The target is a TetR family transcriptional regulator from Actinomycetota, and the sequence shown may cover only one domain of it. The binder is a helical miniprotein of 94 residues.

Target sequence: MIAIQRQMAYGDTVEKINGQTFRDRKKHRTRQDLATAALRLFSERGYEAVTVDEIAEQAWVSPRTFFRYFPSKEDVLGLGSEDQVAVLHSAILARPDNESALDAVHHAMSDLVDGFSIDPEPLILRARIVAETPGLLARDLLEQTKWEHAVKEAIAERLDVDVESDAEPALIAVATGGALRVAFGRWIKDGCTGDLRELITDSLASLRRAICNTPETS

Starting binder: GFMEAIDRLIDLLRERMPGNPAFREFKRLIYAAKVRAFFIRRKLVRLYEEKGTVTDDDIRSFRKDMRDLEEKARRELERFVERLEEEAEEERRR

Folding the sequences together gives this model.
Amino acid sequence: MIAIQRQMAYGDTVEKINGQTFRDRKKHRTRQDLATAALRLFSERGYEAVTVDEIAEQAWVSPRTFFRYFPSKEDVLGLGSEDQVAVLHSAILARPDNESALDAVHHAMSDLVDGFSIDPEPLILRARIVAETPGLLARDLLEQTKWEHAVKEAIAERLDVDVESDAEPALIAVATGGALRVAFGRWIKDGCTGDLRELITDSLASLRRAICNTPETS
Amino acid sequence: GFMEAIDRLIDLLRERMPGNPAFREFKRLIYAAKVRAFFIRRKLVRLYEEKGTVTDDDIRSFRKDMRDLEEKARRELERFVERLEEEAEEERRR
């Protein structure tokens, strides 16, 4: 989940670029300066100990300028992107009808990973900060349930079943959500140097073997 | 806009023609268009984040890509309507 933070609020940013002036280049550079300053301070002092005032001071801006770019201190980390939830839902529903629910989720995630350009160094730092901060970790887990809900709804629509009366969409959503979390966790732990698509494929294949394998095969 | 109207249409038809093959294909193509729209928007945002600005050519390209996407969605709606008219005509012959 942390790996996709750059997609947060894409719709809002595009509206600024498309419907407003693009002459504010200092404004964009200041956002990056704020993010950089915040990540450094969080890494040095711990997330909870750092205030918005300190971040703004480090970046030579006012706290009001900070809130113009980030609604909260937490938003600097890019957790909880509604755009990511919506695009995953759509990507699953865009998959061909002849794919199983599991394959549709697998292929949808692979397509989304292909479309992302991810800088691993800020991502690794964010992951460390979240793991060390109980409140952020709890928030990250809560966002996982939103992803699982969106997957459940998409699978229910693909299968043409009532999401409230059929357990299969929920079970697939939870299982695939777990497999994806394992893949992302391993990718981040390895310094984001591996092929994320292969890790997702391996994780889902391992899930299949664990659920469907009998003692007679290996 | 146009894509919002298509979303409302899909919501309305979901209860009236569940499982209809033409409707299922139409939905799938519209969801694919939504995914592409996400990446068109992401491309513009990424250019802005990497360069600190976007050129007039970048904006023009973005707007063209969005127009082309909406035109493709319009053609898919037209094909869907044509398929429904063909189904209704075949039913009347029987």

The site centres on a largely nonpolar helical surface of the target, formed by Val87, Ser90 to Ala94, Leu112, Gly115 and Phe116, which the binder covers with Tyr31, Val35, Phe38 and Phe39 of its second helix. On one flank, the target's Asp97 and Glu157 pair with basic binder residues; on the other, the binder reaches the target's N-terminal region, including Tyr10, Val14 and Ile17. All structures and binding effects described here are computed, not measured. Each variant is built on and compared with the template, the best design up to that point. Edited residues always belong to the binder, and the partners named for them belong to the target.

The first variant is Gly19→Lys + Leu44→Tyr + Thr53→Asp. The original residues are all peripheral, with Gly19 grazing Asp160, Leu44 near Ile17, and Thr53 near Phe22 and Arg25. Predicted binding is essentially unchanged, and the starting design remains the template. Lys19 forms a salt bridge with Asp160, but the binder shifts and loses packing on Tyr10 and Val14, so gains and losses may cancel.

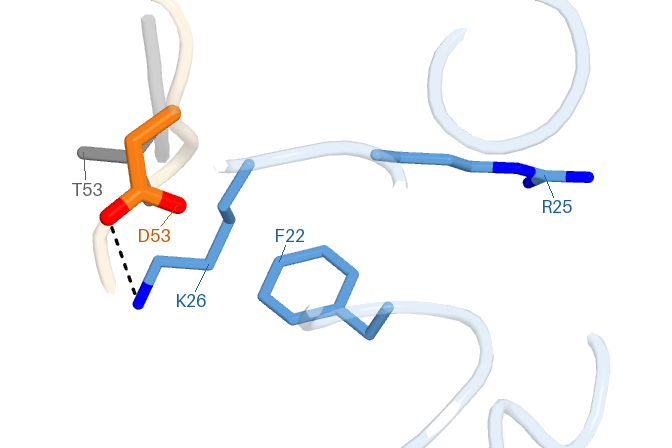
Thr53→Asp near the target's Phe22, Arg25 and Lys26, with the old side chain gray, the new one orange and target residues blue. These views use one predicted model apiece and draw its polar contacts as dashes; the text counts only contacts that most of the models share.

Tyr31→His + Arg42→Tyr alters both ends of the central patch. Tyr31 lies against Ser90, Leu93 and Ala94, while Arg42 touches Tyr10 and Phe116 and hydrogen-bonds to the Gly115 backbone. Predicted binding is stronger, and this variant becomes the template. His31 preserves the packing and adds a hydrogen bond to Ser90; Tyr42 rests on Phe116 and bonds to the Ser117 backbone. Each offers a ring with a polar group, which plausibly suits the rim of a nonpolar patch, though their contributions cannot be separated.

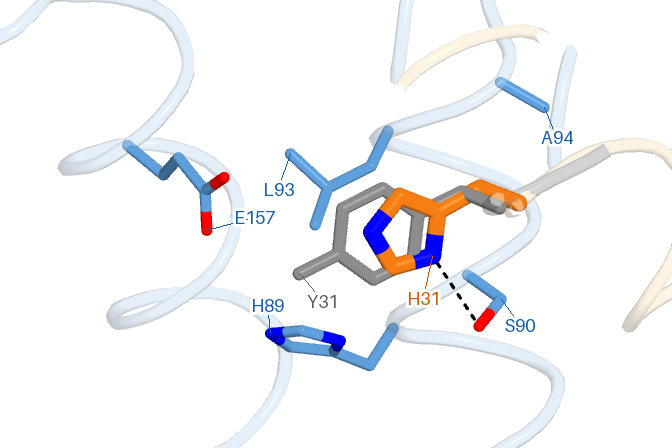
Tyr31→His beside the target's Ser90, Leu93 and Ala94.

In Arg28→Asn + Phe38→Gln, the outgoing arginine bonds to the Ala94 backbone and lies along Ala94, Arg95 and Pro96, and the phenylalanine contacts Asp83, Gln84, Val87 and Phe116. The result is much weaker predicted binding, with no reliable placement of the binder. Asparagine probably lacks the reach of arginine, and glutamine would cover Val87 and Phe116 poorly; either could be responsible.

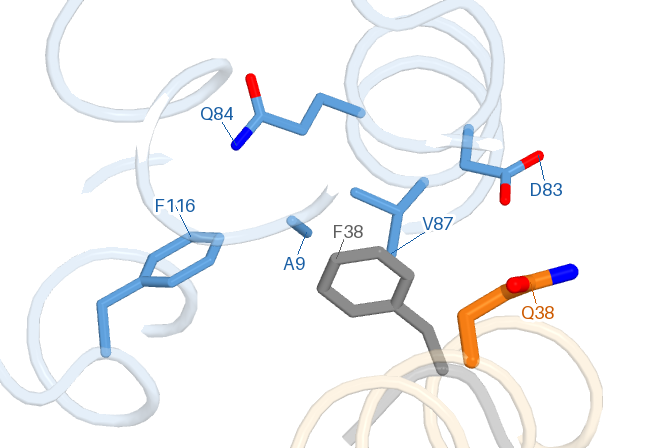
Phe38→Gln, overlaid on the template's pose, with the target's Asp83, Gln84, Val87 and Phe116.

Tyr48→Arg + Glu50→Pro acts on the far end of the second helix, where Tyr48 rests on Ile17 and Glu50 just reaches Gln32. Predicted binding weakens, and neither edit is kept. Arg48 hydrogen-bonds to His28 and, through the backbone, to Gln32, but the binder moves, breaking the Tyr42 bond to Ser117 and a salt bridge from its Glu49 to Arg31. Proline, which cannot donate a backbone hydrogen bond, may also distort the helix end.

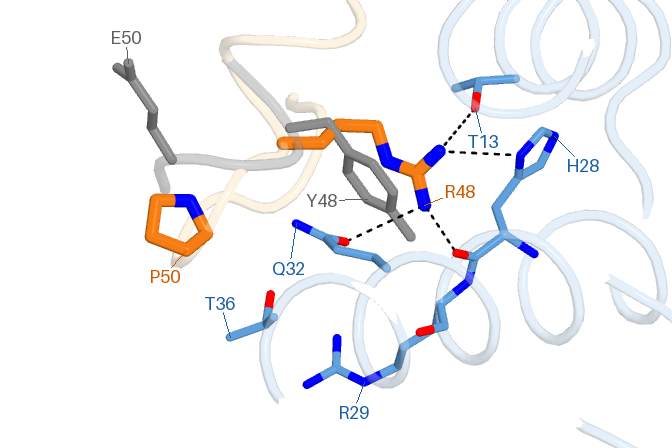
Tyr48→Arg + Glu50→Pro near the target's His28 and Gln32, with the old binder overlaid on the new pose.

Arg28→Leu + Glu49→Gln removes the arginine lying along Ala94 to Pro96 and the acid paired with Arg31. Predicted binding is far weaker, and the model finds no dependable pose. Leucine cannot reproduce the side-chain hydrogen bond to the Ala94 backbone, nor glutamine the salt bridge, so the helix may lose a polar anchor at each end.

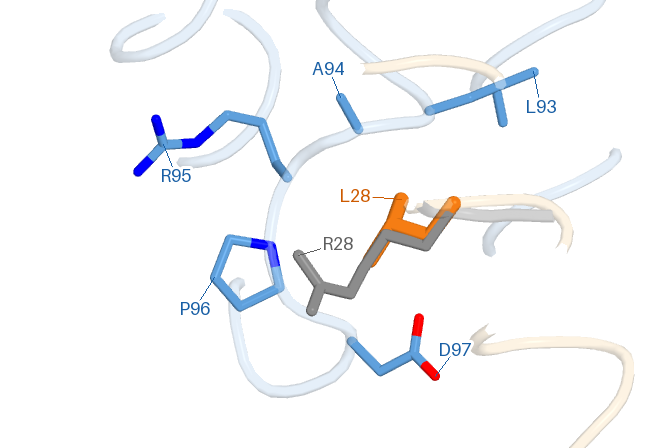
Arg28→Leu, overlaid on the template's pose, beside the target's Ala94, Arg95 and Pro96.

The next variant is Phe39→Lys + Arg41→Gln + Glu49→Phe. In the template, Phe39 covers Leu112, Gly115 and Phe116, Arg41 touches Val14, and Glu49 pairs with Arg31. Here too predicted binding is much weaker and the placement uncertain. Putting a charge against the nonpolar centre is likely to be costly, but the salt bridge is removed at the same time, so the cause stays open.

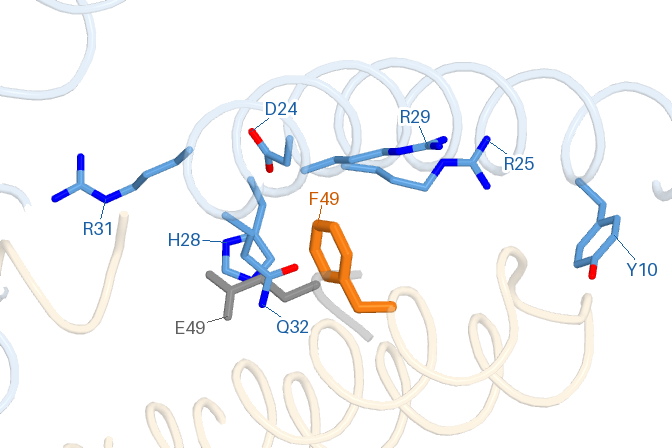
Glu49→Phe near the target's His28, Arg31 and Gln32.

Phe38→Tyr + Glu49→Lys adds a hydroxyl to the ring that meets Asp83, Gln84, Val87 and Phe116, and reverses the charge facing Arg31. Predicted binding becomes markedly weaker, and the template stands. Tyr38 retains most of its neighbours, whereas Lys49 finds no stable partner, and the shifted binder loses the Tyr42 bond to Ser117. Repulsion between Lys49 and Arg31 is a plausible contributor.

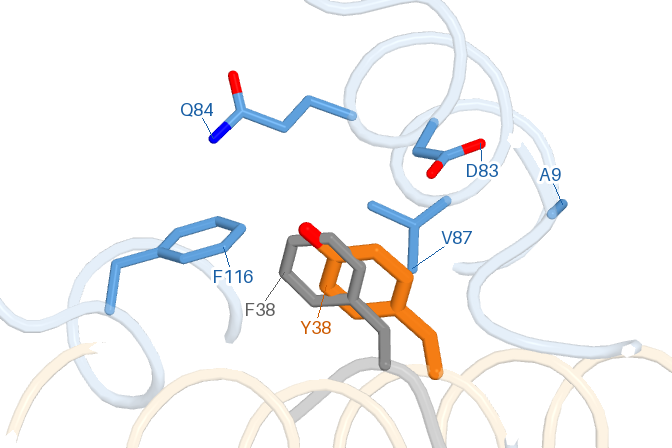
Phe38→Tyr among the target's Asp83, Gln84, Val87 and Phe116.

Tyr42→Lys + Thr53→Glu replaces the ring that sits on Phe116 and bonds to Ser117, along with a loop residue that brushes Arg25. This pair gives weaker predicted binding and is dropped. Lys42 touches Tyr10 and Phe116 but makes no backbone hydrogen bond, as both arginine and tyrosine do here. Glu53 reaches Lys26 and Lys27, and other contacts appear nearby, apparently without compensating.

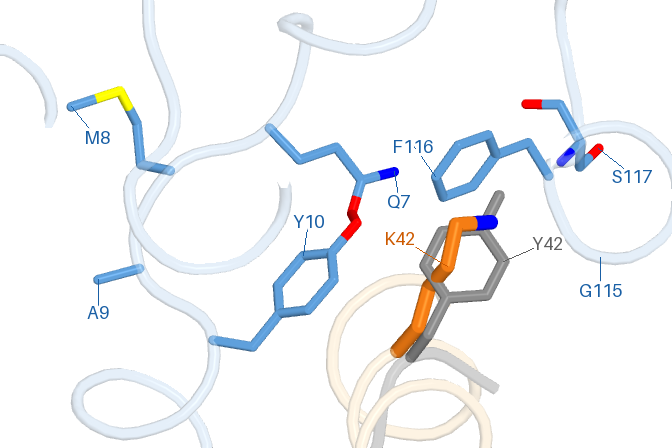
Tyr42→Lys beside the target's Tyr10, Phe116 and Ser117.

In Arg46→Lys + Tyr48→Phe, the arginine makes only glancing contact with Ser117, and the tyrosine lies on Ile17. Predicted binding stays about level, so the template is retained. Lys46 has no lasting contact and Phe48 still meets Ile17, suggesting that the tyrosine hydroxyl adds little in this pose.

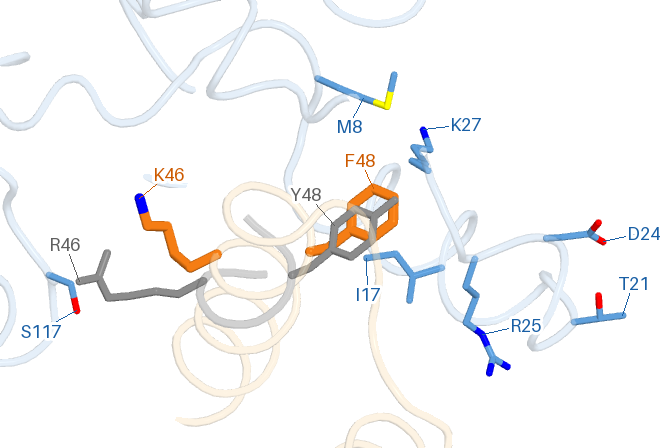
Arg46→Lys + Tyr48→Phe, with the target's Ile17, Asp24 and Ser117.

Arg24→Ile + Lys27→Arg + Tyr48→Phe combines the same ring edit over Ile17 with changes to the residues that form salt bridges with Asp97 and Glu157, respectively. There is no appreciable change in predicted binding, and the edits are not adopted. Ile24 merely touches Asp97, while Arg27 keeps the bridge to Glu157 and, like the binder's Arg14, now packs against it. The Asp97 bridge thus seems dispensable, or its loss is offset.

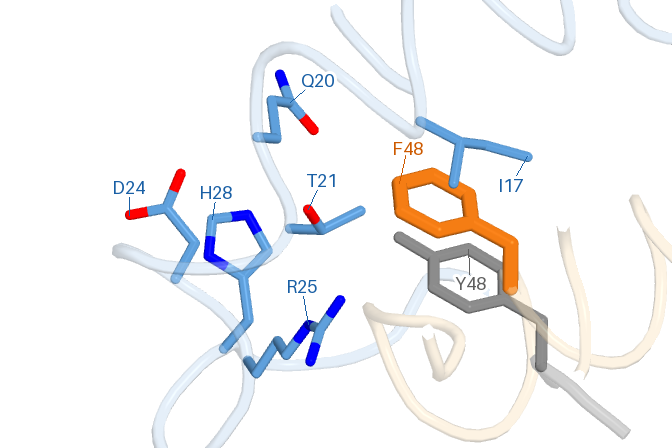
Tyr48→Phe near the target's Ile17, Gln20 and Thr21.

Val45→Asp + Glu50→Arg + Glu85→Asp involves a valine that rests on Thr13, a glutamate at the edge of Gln32 and a third-helix residue with no steady partner. Predicted binding is stronger, making this the new template. The binder adopts a different pose, in which Arg50 forms a salt bridge with Asp119, Asp45 only grazes His28, and Asp85 remains unengaged. The binder's Arg46 now pairs with Asp119 and Glu121, and its Glu49 with Arg40, while Tyr48 loses its contact. Better charge matching around Asp119 may underlie the gain, although no edit is tested alone.

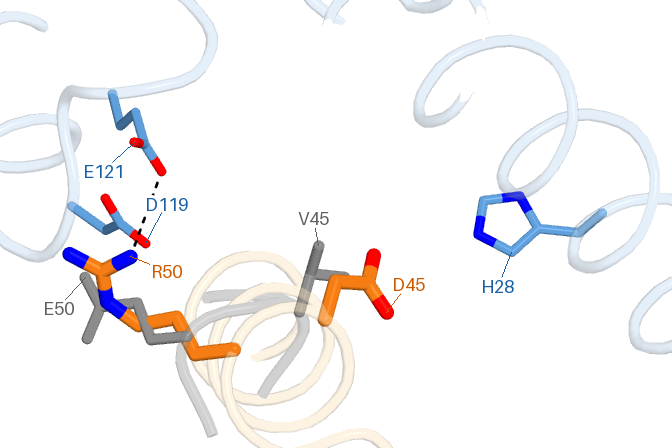
Val45→Asp + Glu50→Arg with the target's His28, Asp119 and Glu121, the old binder overlaid on the new pose.

Arg28→Ala + Arg46→Leu shortens the arginine that bonds to the Ala94 backbone and touches Arg95, as well as the one that bridges to Asp119 and Glu121 and lies on Pro122. The variant has weaker predicted binding and is set aside. The pose shifts, with Ala28 touching only Ala94 and Leu46 only Asp119. The lost polar interactions probably outweigh a salt bridge gained between the binder's Arg14 and Glu157.

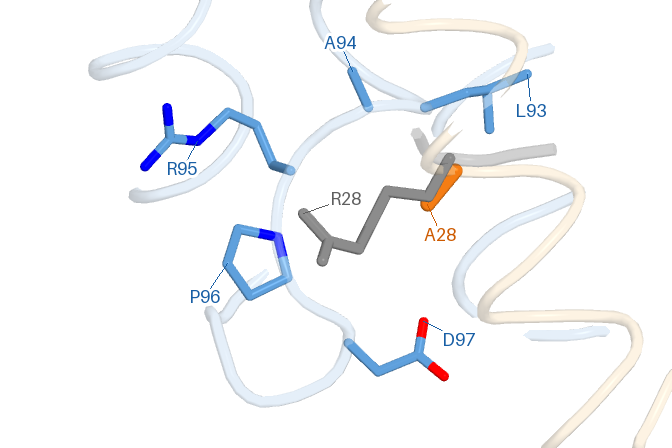
Arg28→Ala beside the target's Ala94, Arg95 and Pro96.

Lys34→Tyr + Phe38→Tyr + Tyr48→Glu changes a lysine that skims Ser90, the ring on Asp83, Val87 and Phe116, and a tyrosine without stable target contact. Predicted binding is far weaker. In a different pose, Tyr34 lies on Val87 and Ser90, Tyr38 keeps the same partners, and Glu48 pairs with Arg25. These added contacts do not explain the decline.

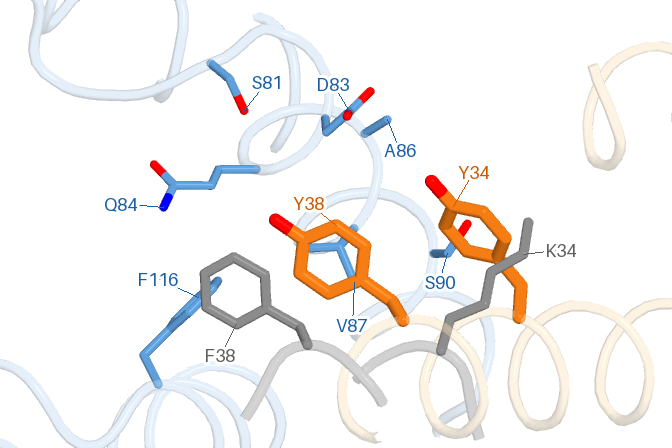
Lys34→Tyr + Phe38→Tyr over the target's Asp83, Val87, Ser90 and Phe116.

Lys34→Tyr + Phe38→Tyr + Glu70→Asp repeats the edits near Ser90 and Val87, this time with a third-helix glutamate that has no steady partner. Once more, predicted binding is much weaker. Tyr34 spreads over Ala86, Val87 and Ser90, but Tyr38 leaves Asp83, and the binder's Arg24, Arg28 and Tyr42 lose contacts with Arg158, Arg95 and Asp119, respectively. The extra bulk may push the helix out of position.

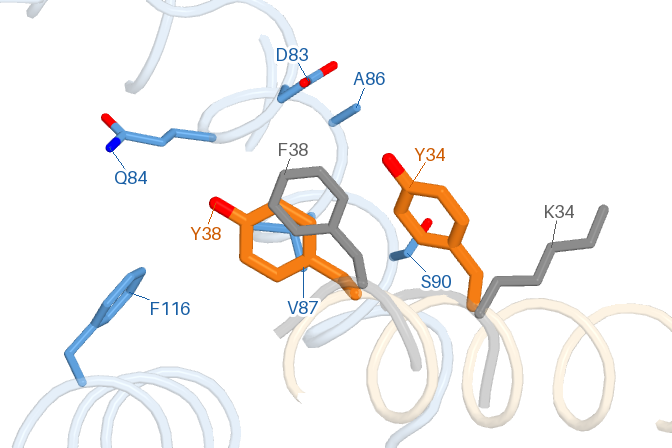
Lys34→Tyr + Phe38→Tyr near the target's Ala86, Val87 and Ser90, with the old binder overlaid on the new pose.

Phe38→Tyr + Tyr48→Glu leaves Lys34 in place, editing only the ring on Asp83, Val87 and Phe116 and the unengaged tyrosine. Much weaker predicted binding follows, and the template is unchanged. Tyr38 retains all those neighbours, and Glu48 forms a salt bridge with Arg29 as the binder shifts. The large loss therefore does not require Tyr34, but the contacts give no clear cause.

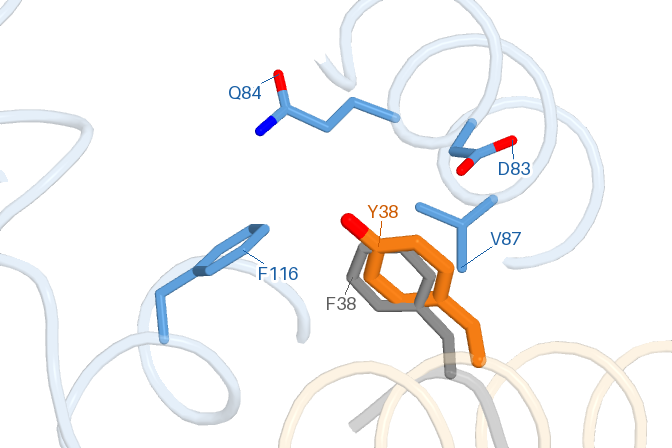
Phe38→Tyr with the target's Asp83, Gln84, Val87 and Phe116.

Gly1→Ser + Phe38→Tyr pairs the same edit over Asp83, Val87 and Phe116 with one at the binder's N-terminus, which makes no stable contact. Predicted binding is about the same, and the template is kept. Despite a shift in pose, Tyr38 has the same partners as phenylalanine, and Ser1 has none. Tyrosine thus appears tolerable here, which points to its companion edits, or to the combinations, as the source of the earlier losses.

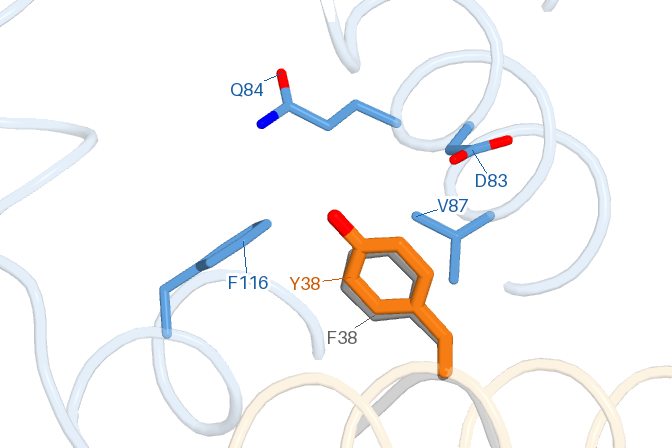
Phe38→Tyr against the target's Asp83, Val87 and Phe116, with the old binder overlaid on the new pose.

In Lys34→Tyr + Tyr48→Glu + Glu49→Asp, the lysine borders Ser90, the tyrosine is unengaged, and the glutamate hydrogen-bonds to Thr36 and pairs with Arg40. Predicted binding turns out far weaker. Tyr34 meets Val87 and Ser90, and Glu48 touches Arg25, but Asp49 only brushes Gln32, and the binder's Arg46 slips off Pro122. Aspartate may be too short to reach Thr36 and Arg40, although the other two edits also recur in large losses.

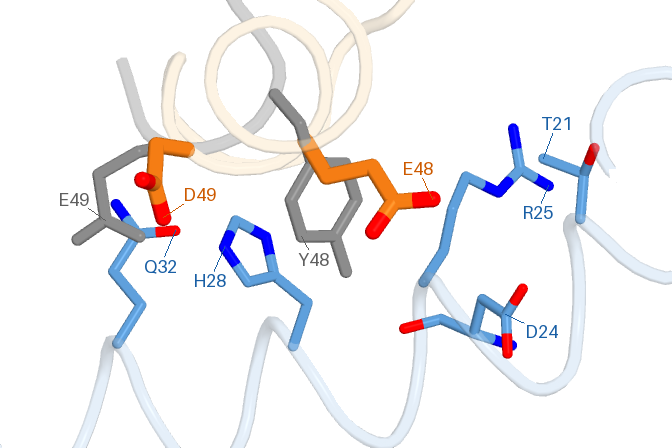
Tyr48→Glu + Glu49→Asp near the target's Arg25, His28 and Gln32, with the old binder overlaid on the new pose.

Asp11→Lys + Pro18→Ser + Glu70→Asp changes residues in the first helix, the following loop and the third helix, none in steady contact with the target. Predicted binding hardly moves, and the template stays. The pose shifts, but the new residues are likewise unengaged, consistent with tolerant positions outside the interface.

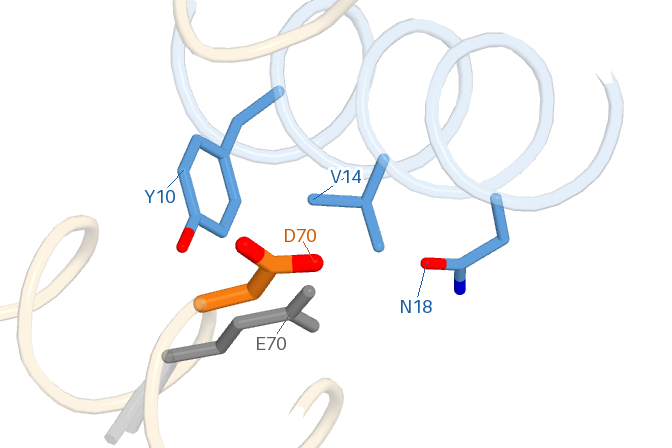
Glu70→Asp, with the target's Tyr10, Val14 and Asn18.

The best design overall carries Tyr31→His + Arg42→Tyr + Val45→Asp + Glu50→Arg + Glu85→Asp. Its predicted binding is much stronger than that of the starting design, and its interface is modelled with confidence.

Final binder: GFMEAIDRLIDLLRERMPGNPAFREFKRLIHAAKVRAFFIRYKLDRLYERKGTVTDDDIRSFRKDMRDLEEKARRELERFVERLDEEAEEERRR

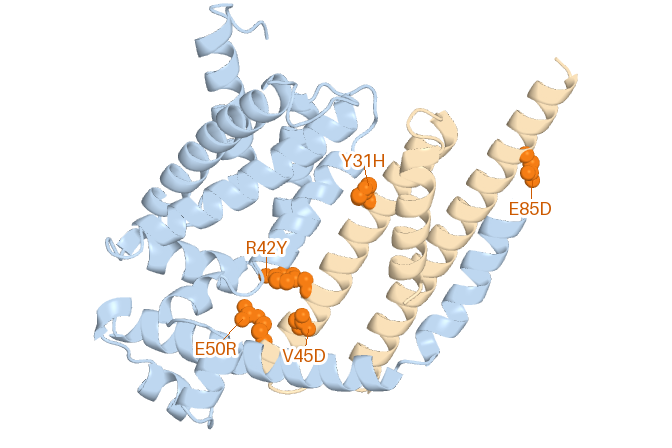
The final complex, with the target pale blue, the binder pale orange and the side chains that differ from the start as orange spheres.

For this target, the predictions favor a helix with a nonpolar centre and polar anchors at both ends. The binder's Val35 covers Val87, Ser90 and Ala91, a phenylalanine at position 38 (tyrosine can be tolerated) meets Val87 and Phe116, and Phe39 covers Leu112, Gly115 and Phe116. Rings able to hydrogen-bond suit the margins, with His31 at Ser90 and Tyr42 at Phe116 and the Asp119 backbone. Nonpolar residues of the first and third helices add packing on the target's Met1, Ile4 and Met8.

At one end of the second helix, the favored residues are an arginine at 28 for the Ala94 backbone and a basic side chain at 27 for Glu157, while position 24 is more permissive. At the other end, arginines at 46 and 50 suit the acidic stretch around Asp119, and a glutamate at 49 reaches Thr36 and Arg40.

The predictions disfavor replacing the binder's Arg28 or Glu49, putting glutamine at 38 or lysine at 39 or 42, and introducing tyrosine at 34, glutamate at 48 or proline at 50. Each of these warnings rests on combined edits. New contacts at the periphery do not by themselves improve predicted binding, and they often accompany losses when the binder moves to make them.